The target was a YwqK family antitoxin from a Dasania toxin-antitoxin system, possibly a single domain of it.

Target sequence: MKAIHFFTRLISVSLLCAHIHAQAQADFNCPEGTKKIGVAPPSGTQVKCLNEQGERHGPFWMWYSNGQMMQALQFKNGLEHGKQQAWFPNGNLMMEGVSIDGSRNKGFKYFNYYGEPVDIEFKTAP

Starting nanobody, numbered sequentially along the chain: QVQLQESGGGLVQAGGSLRLSCAASGHTFSIYAMGWFRQAPGKEREFVGAIIPIIGLTSYADSVKDRFTISRDNAKNTVYLEMNNLKPEDTAVYYCAAWRIVGRTSLRDTPPDYWGQGTQVTVSS

Structure prediction before any mutation:
Amino acid sequence: MKAIHFFTRLISVSLLCAHIHAQAQADFNCPEGTKKIGVAPPSGTQVKCLNEQGERHGPFWMWYSNGQMMQALQFKNGLEHGKQQAWFPNGNLMMEGVSIDGSRNKGFKYFNYYGEPVDIEFKTAP
Amino acid sequence: QVQLQESGGGLVQAGGSLRLSCAASGHTFSIYAMGWFRQAPGKEREFVGAIIPIIGLTSYADSVKDRFTISRDNAKNTVYLEMNNLKPEDTAVYYCAAWRIVGRTSLRDTPPDYWGQGTQVTVSS
Repeated sequence: MKAIHFFTRLISVSLLCAHIHAQAQADFNCPEGTKKIGVAPPSGTQVKCLNEQGERHGPFWMWYSNGQMMQALQFKNGLEHGKQQAWFPNGNLMMEGVSIDGSRNKGFKYFNYYGEPVDIEFKTAP
Repeated sequence: QVQLQESGGGLVQAGGSLRLSCAASGHTFSIYAMGWFRQAPGKEREFVGAIIPIIGLTSYADSVKDRFTISRDNAKNTVYLEMNNLKPEDTAVYYCAAWRIVGRTSLRDTPPDYWGQGTQVTVSS
């Protein structure tokens, strides 16, 4: 009983870890003509794509030290462009929306730590 | 805990500009928002502005809107207050402040969890 249970748990943990790691790396793709900078957890906490001018272009991913994703942003030549997401350290959504050429639209949604929608009077910082 | 250190205060002529910095250290991952308050002599401490550094959202008091800009450098855990077109009524001690991630829905109605020591800004006529 103990040996079978231990063996089963060990196999399951190994397969899950390998699957999660491979899936995270496979989902991050830089556009043609950009350079990938950085690495995902556990080796790093940030991955981005830079164009020839050194500007962000394509996905930008950042994680908390606990391995939870902090930001999943999209850029076009230094400007937010596409789906933008951010999370709290507990994994709850902080922000979600779509940007066009550096501008966030009225469809952006913001949440507090407990997942409740917030009444935001904020604007994007420069 | 979290420590906040302001810098950049000083004396400036009316119409001039000044940039304040606030560097956070310690358990900075617990910080949801950072901001600035000011206290003029004989007056209550008042909200100036705040930023949510992770998502880059800012909010400003009406008295400083369009003259002051808050920005951040997340790699340095630092926020900045750029003050332009300064007026004598902007003379105050400016305090950096921070709020924890503990699920606040309104920063203006919630006392900050951490305070800096303050930096003097003096605007001469």

All structures and binding changes here were predicted by computation, and none was measured.

Candidate I54L+S59N was annotated as probably a worse binder than the starting baseline. In CDR2, the binder's Ile54 had packed on target Met70 and Met94, with a backbone hydrogen bond to Gln71, while Ser59 lay against Phe122. Leucine branches farther from the backbone and may have fitted less well, but the candidate could not be placed reliably.

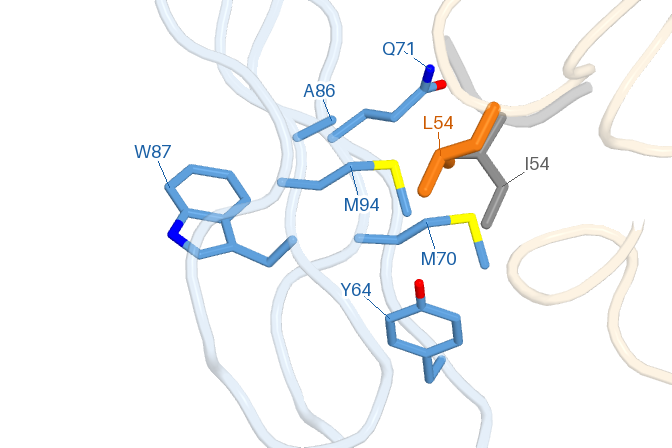
I54L near target Met70, Gln71 and Met94, with the old side chain gray, the new one orange and target residues blue. Here and below, any dashes link polar atoms that lie close in one sampled model; the text follows the consensus of the predictions, so the two can differ.

Carrying I54P+L107V, the binder was predicted to be impaired relative to the baseline. Proline removed the backbone NH at position 54, and valine shortened CDR3 Leu107, which had rested on target Phe122. Either could explain why no dependable pose emerged.

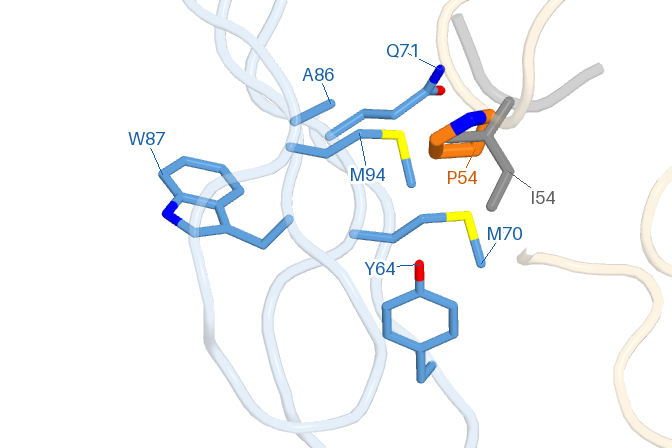
I54P beside target Met70, Gln71 and Met94.

Against the target, the I55E+R104V form was predicted to perform worse than the baseline. The binder's Ile55 had packed on target Met94, Met95 and Tyr110, its backbone bonded to the target's Arg104. The binder's own Arg104, in CDR3, only grazed Asn112. The pose became uncertain, plausibly because glutamate brought charge to a nonpolar patch.

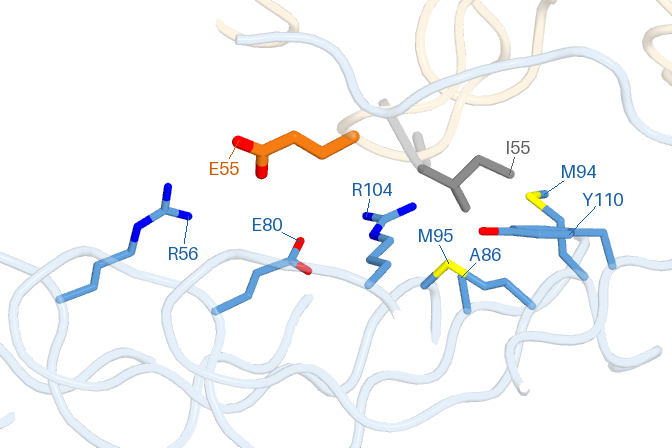
I55E laid onto the baseline pose, near target Met94, Met95, Arg104 and Tyr110.

Following F29I+I55H, the complex showed impaired predicted binding and no settled arrangement. CDR1 Phe29 had only brushed target Pro89, so the likelier cause was histidine's polar ring replacing Ile55 against the methionines.

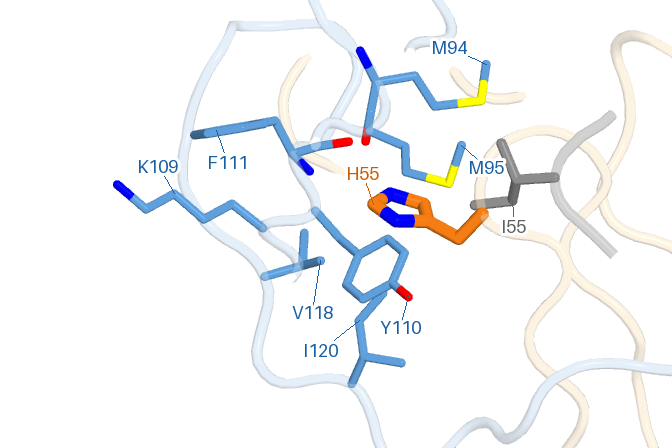
I55H laid onto the baseline pose, near target Met94, Met95 and Tyr110.

Candidate I55V+V102N was annotated as probably a worse binder. CDR3 Val102 had made glancing contact with target Tyr113 and Tyr114, and the new contacts could not be determined. Valine kept position 55 nonpolar, so side-chain reach may have mattered there too, unless Asn102 was responsible.

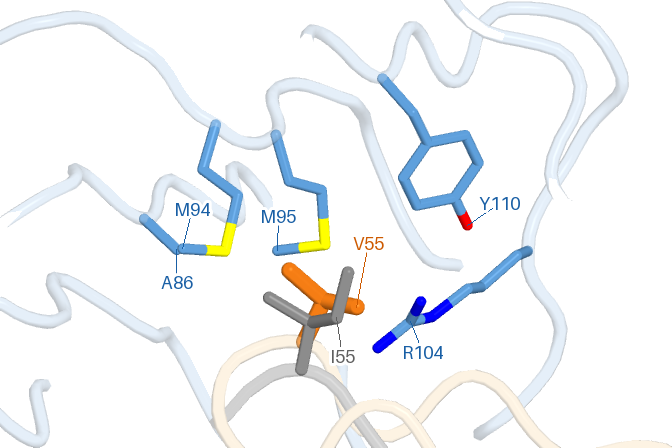
I55V near target Met94, Met95 and Tyr110.

Carrying I52F+L57F, the binder had poorer predicted binding than the baseline. In CDR2, Ile52 had touched target Phe122, and Leu57 had nestled against Tyr110, Ile120, Phe122, Lys123 and Thr124. The larger, rigid rings may have crowded this surface, though no trustworthy pose showed it.

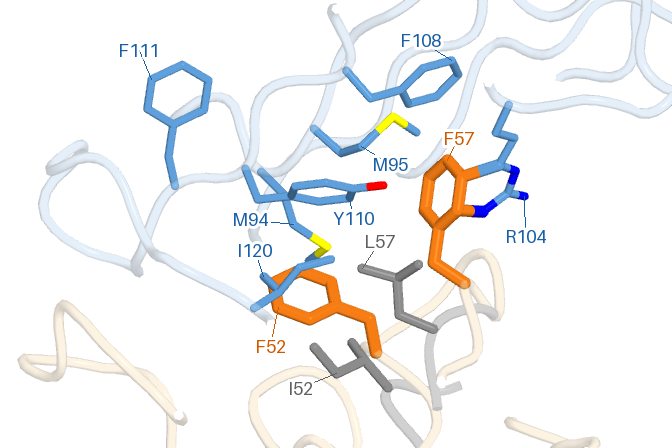
I52F+L57F near target Met95, Tyr110 and Ile120.

Against the target, the R100G+I101L form was predicted to perform better, and it became the baseline. CDR3 position 100 had no steady contact before or after. Ile101 had packed on target Phe88 and Tyr113, whereas Leu101 formed a backbone-to-backbone hydrogen bond with Tyr113. The pose shifted: in CDR1, Ser30 gained Pro89, Ile31 gained Phe88 and Tyr113, and Tyr32 left Phe88. Glycine's flexibility or leucine's shape may have let the loop reseat.

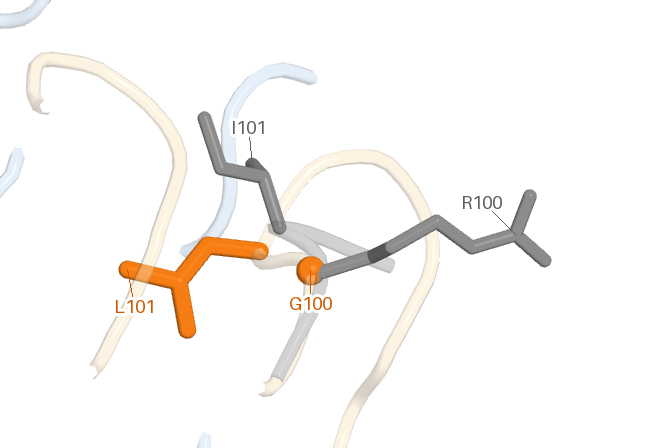
R100G+I101L with the old binder laid onto the new pose and no target residue close enough to draw.

Following L101I+L107F, predicted binding was impaired. Ile101 packed on target Phe88 but lacked leucine's backbone bond to Tyr113. Leu107 had packed on Ile120 and Phe122, with backbone bonds to Asp119 and Lys123; Phe107 added Val118 but dropped the Lys123 bond. Binder Ser30 also lost Pro89, and Ile31 lost Tyr113. The extra packing apparently did not repay these losses.

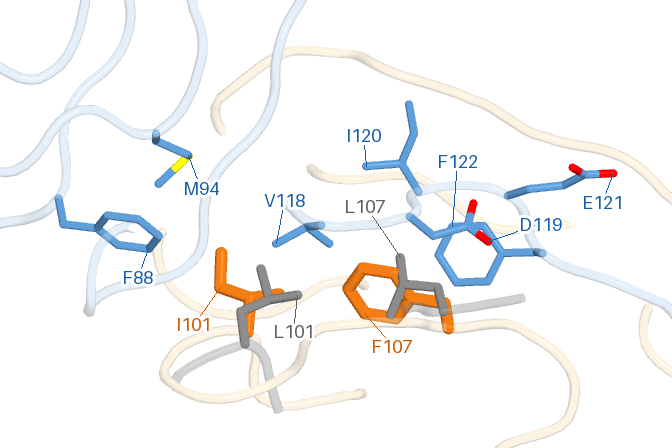
L101I+L107F near target Phe88, Val118, Asp119, Ile120 and Phe122.

Candidate L57M+L107N was annotated as probably a far worse binder, with no credible pose. The binder's Leu57 had lain on target Tyr110 and Ile120, and Leu107 on Ile120 and Phe122. A more flexible methionine and a polar asparagine may have been poor substitutes on this hydrophobic surface.

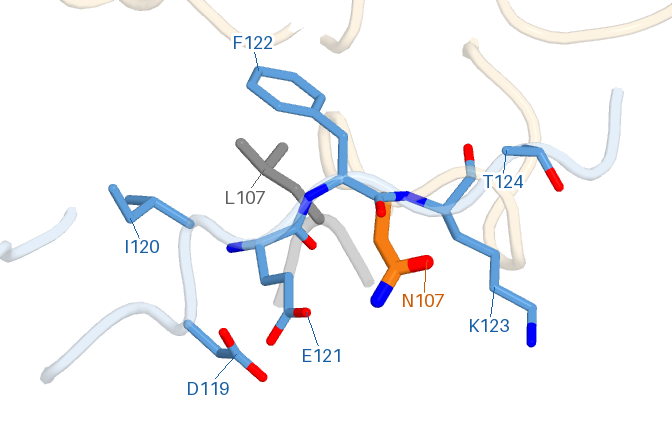
L107N laid onto the baseline pose, near target Asp119, Ile120, Phe122 and Lys123.

Carrying S30D+T105V, the binder was predicted to be severely impaired and could not be positioned with confidence. Ser30 had packed on target Pro89, while CDR3 Thr105 had packed on Glu116 and bonded backbone to backbone with Asp119. Adding charge beside the proline or removing a hydroxyl near the acidic residues could each have been costly.

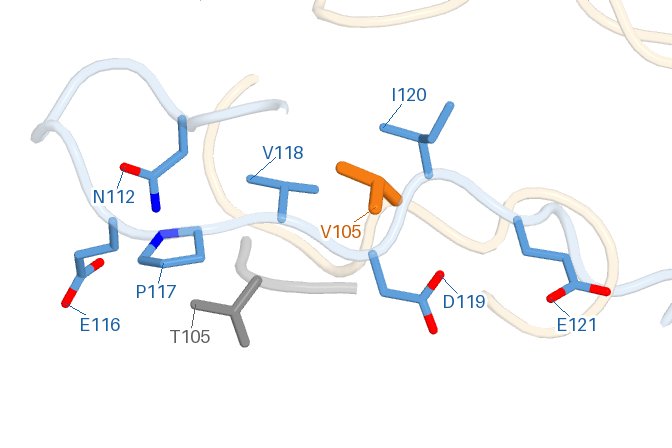
T105V laid onto the baseline pose, near target Glu116, Val118 and Asp119.

Against the target, the W99V+S106D form was predicted to perform far worse than the baseline. In CDR3, Trp99 had packed on target Phe122, and Ser106 had skimmed Val118 and Asp119. Valine removed a broad aromatic surface, and aspartate may have been repelled by Asp119. The pose was too uncertain to tell.

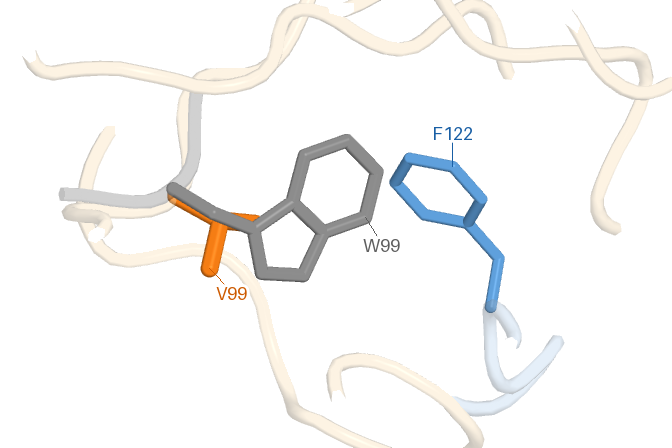
W99V laid onto the baseline pose, beside target Phe122.

Following A50V+G103Y, the complex showed greatly impaired predicted binding and an unresolved arrangement. CDR2 Ala50 had sat against target Phe122, and CDR3 Gly103 had lightly touched Asn112, Tyr114 and Glu116. Both edits added bulk, so crowding at either site was possible.

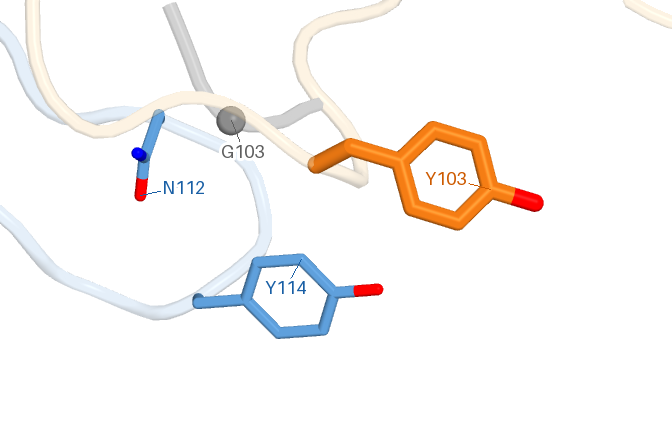
G103Y near target Asn112 and Tyr114.

Candidate S30G+I54V was annotated as probably a better binder and became the baseline. Val54 kept isoleucine's packing on target Met70 and Met94 and its backbone bond to Gln71. Gly30 traded serine's packing on Pro89 for light contact with Tyr64, Phe88, Pro89 and Met94. As the pose shifted, binder Thr28 gained Tyr64 and Pro89, Ile31 moved from Phe88 to Pro89, and Phe47 and Trp99 left Phe122. Smaller side chains may have let CDR1 settle differently.

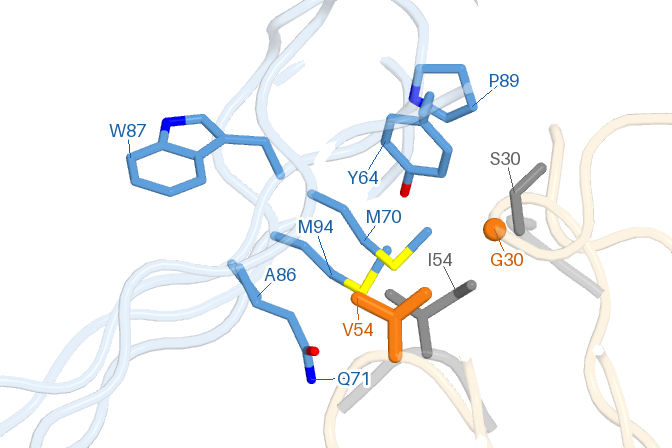
S30G+I54V near target Tyr64, Met70, Gln71, Pro89 and Met94.

Carrying I31S+V102T, the binder had improved predicted binding and replaced the baseline. Ser31 kept target Tyr113 but gave up Pro89. Val102 had packed on Tyr113 and Tyr114; the similarly shaped Thr102 kept Tyr114 and made a backbone hydrogen bond to Asn112. Binder Leu101 regained its backbone bond with Tyr113, and binder Arg104 bonded to the Pro117 backbone and packed on Val118. These gains seemingly outweighed Thr28 leaving Tyr64 and Pro89, and Thr105 leaving Val118.

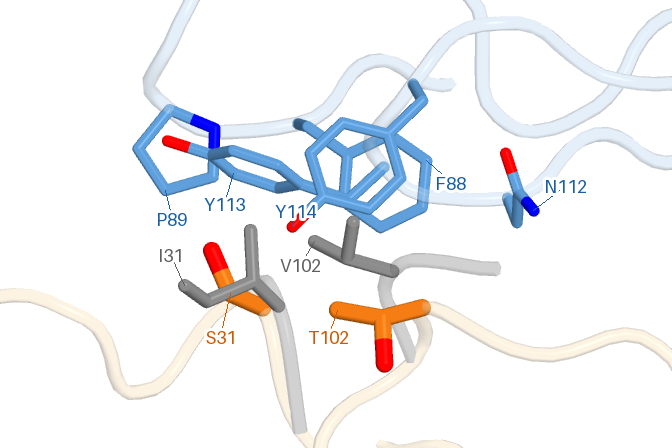
I31S+V102T with the old binder laid onto the new pose, near target Pro89, Asn112, Tyr113 and Tyr114.

Against the target, the F29S+G103L form was predicted to perform better, and it was carried forward. Phe29 had lacked a steady contact, whereas Ser29 packed on target Pro89. Leu103 only grazed Asn112, much as glycine had. Binder Tyr32 returned to Phe88, and Leu101 exchanged its Tyr113 backbone bond for packing on Pro89 and Tyr113. Ser31 lost Tyr113, and framework Asn74 lost Met70. Better nonpolar packing around Phe88 and Pro89 was a plausible explanation.

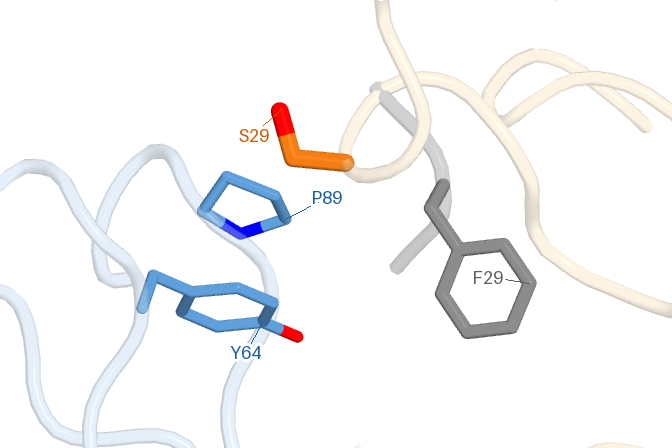
F29S near target Tyr64 and Pro89.

Following Y32V+P53T, predicted binding was heavily impaired, and no clear pose remained. The binder's Tyr32 had packed on target Phe88, and CDR2 Pro53 had just reached Gln71. Valine removed an aromatic contact, while losing proline may have loosened the loop carrying Val54 and Ile55.

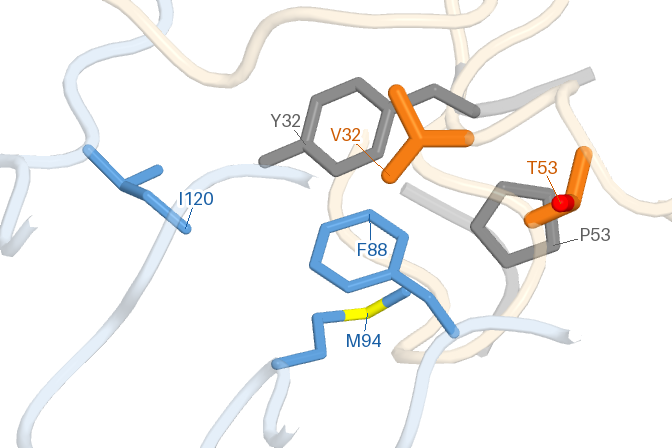
Y32V+P53T near target Phe88, Met94 and Ile120.

Candidate I55R+R104S was annotated as probably a far worse binder, and its placement was unreliable. Ile55 had still held target Met94, Met95 and Tyr110, and the binder's Arg104 had come to pack on Tyr114 and form a salt bridge with Glu116. Serine could not supply that bridge, and Arg55 would have put positive charge on a nonpolar patch near the target's Arg104.

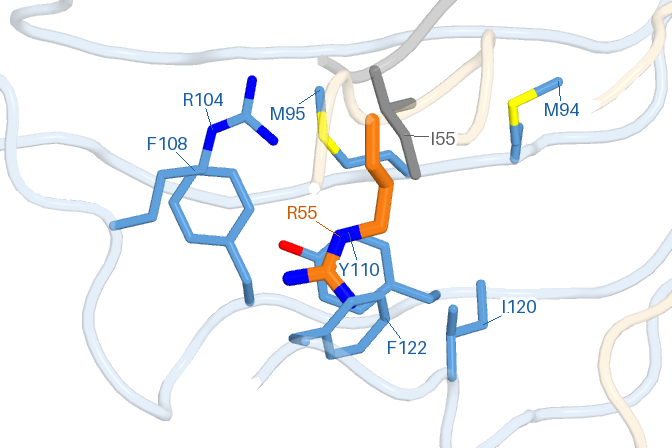
I55R laid onto the baseline pose, near target Met94, Met95, Arg104 and Tyr110.

Carrying V54I+L101I, the binder was predicted to be impaired relative to the baseline. Ile54 kept valine's contacts and added packing on target Tyr64 and Gln71. Ile101 kept Phe88 and Tyr113 but lost Pro89. Binder Tyr32 gained Met94, and Asn74 lost Met62. Added contacts evidently did not ensure a better fit, and these changes did not clearly explain the result.

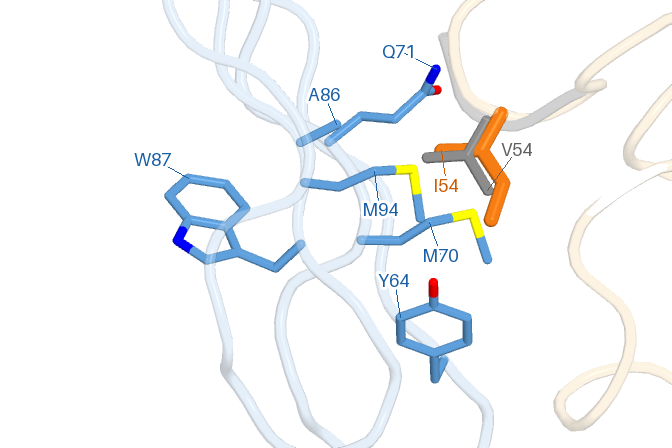
V54I near target Tyr64, Met70, Gln71 and Met94.

The best design was the baseline reached with F29S+G103L, which also retained R100G+I101L, S30G+I54V and I31S+V102T. It had a confidently modelled interface and was predicted to bind far better than the start.

Final sequence: QVQLQESGGGLVQAGGSLRLSCAASGHTSGSYAMGWFRQAPGKEREFVGAIIPVIGLTSYADSVKDRFTISRDNAKNTVYLEMNNLKPEDTAVYYCAAWGLTLRTSLRDTPPDYWGQGTQVTVSS

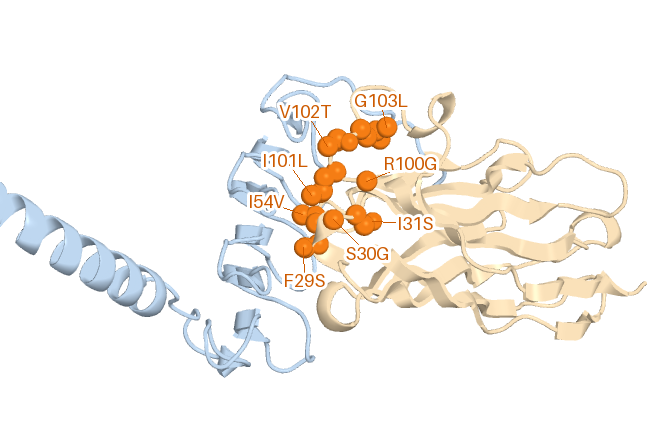
The whole final complex, with the target pale blue, the binder pale orange and side chains that differ from the start as orange spheres.

Because the edits came in pairs, individual preferences remained inferences. The predictions favored a compact, aliphatic CDR2: Val54 on target Met70 and Met94, Ile55 on Met94, Met95 and Tyr110, Leu57 on Tyr110 and Phe122, and Ile52 on Ile120. The backbones of Val54 and Ile55 bonded to target Gln71 and Arg104, respectively. Around target Phe88, Pro89 and Tyr113, they favored aromatic Tyr32, leucine over isoleucine at 101, and small residues at 29 to 31. Binder Thr102 and Arg104 covered target Tyr114, with the arginine's charge paired to Glu116, while framework Lys65 and Asn74 touched target Ala125 and Met62.

The predictions disfavored candidates with charged, polar or shorter residues at 55, leucine or proline at 54, aromatic rings at 52 and 57, or replacements for Leu107. Candidates that removed Tyr32 or Trp99, or placed aspartate at 30 or 106, were among those with the largest predicted losses.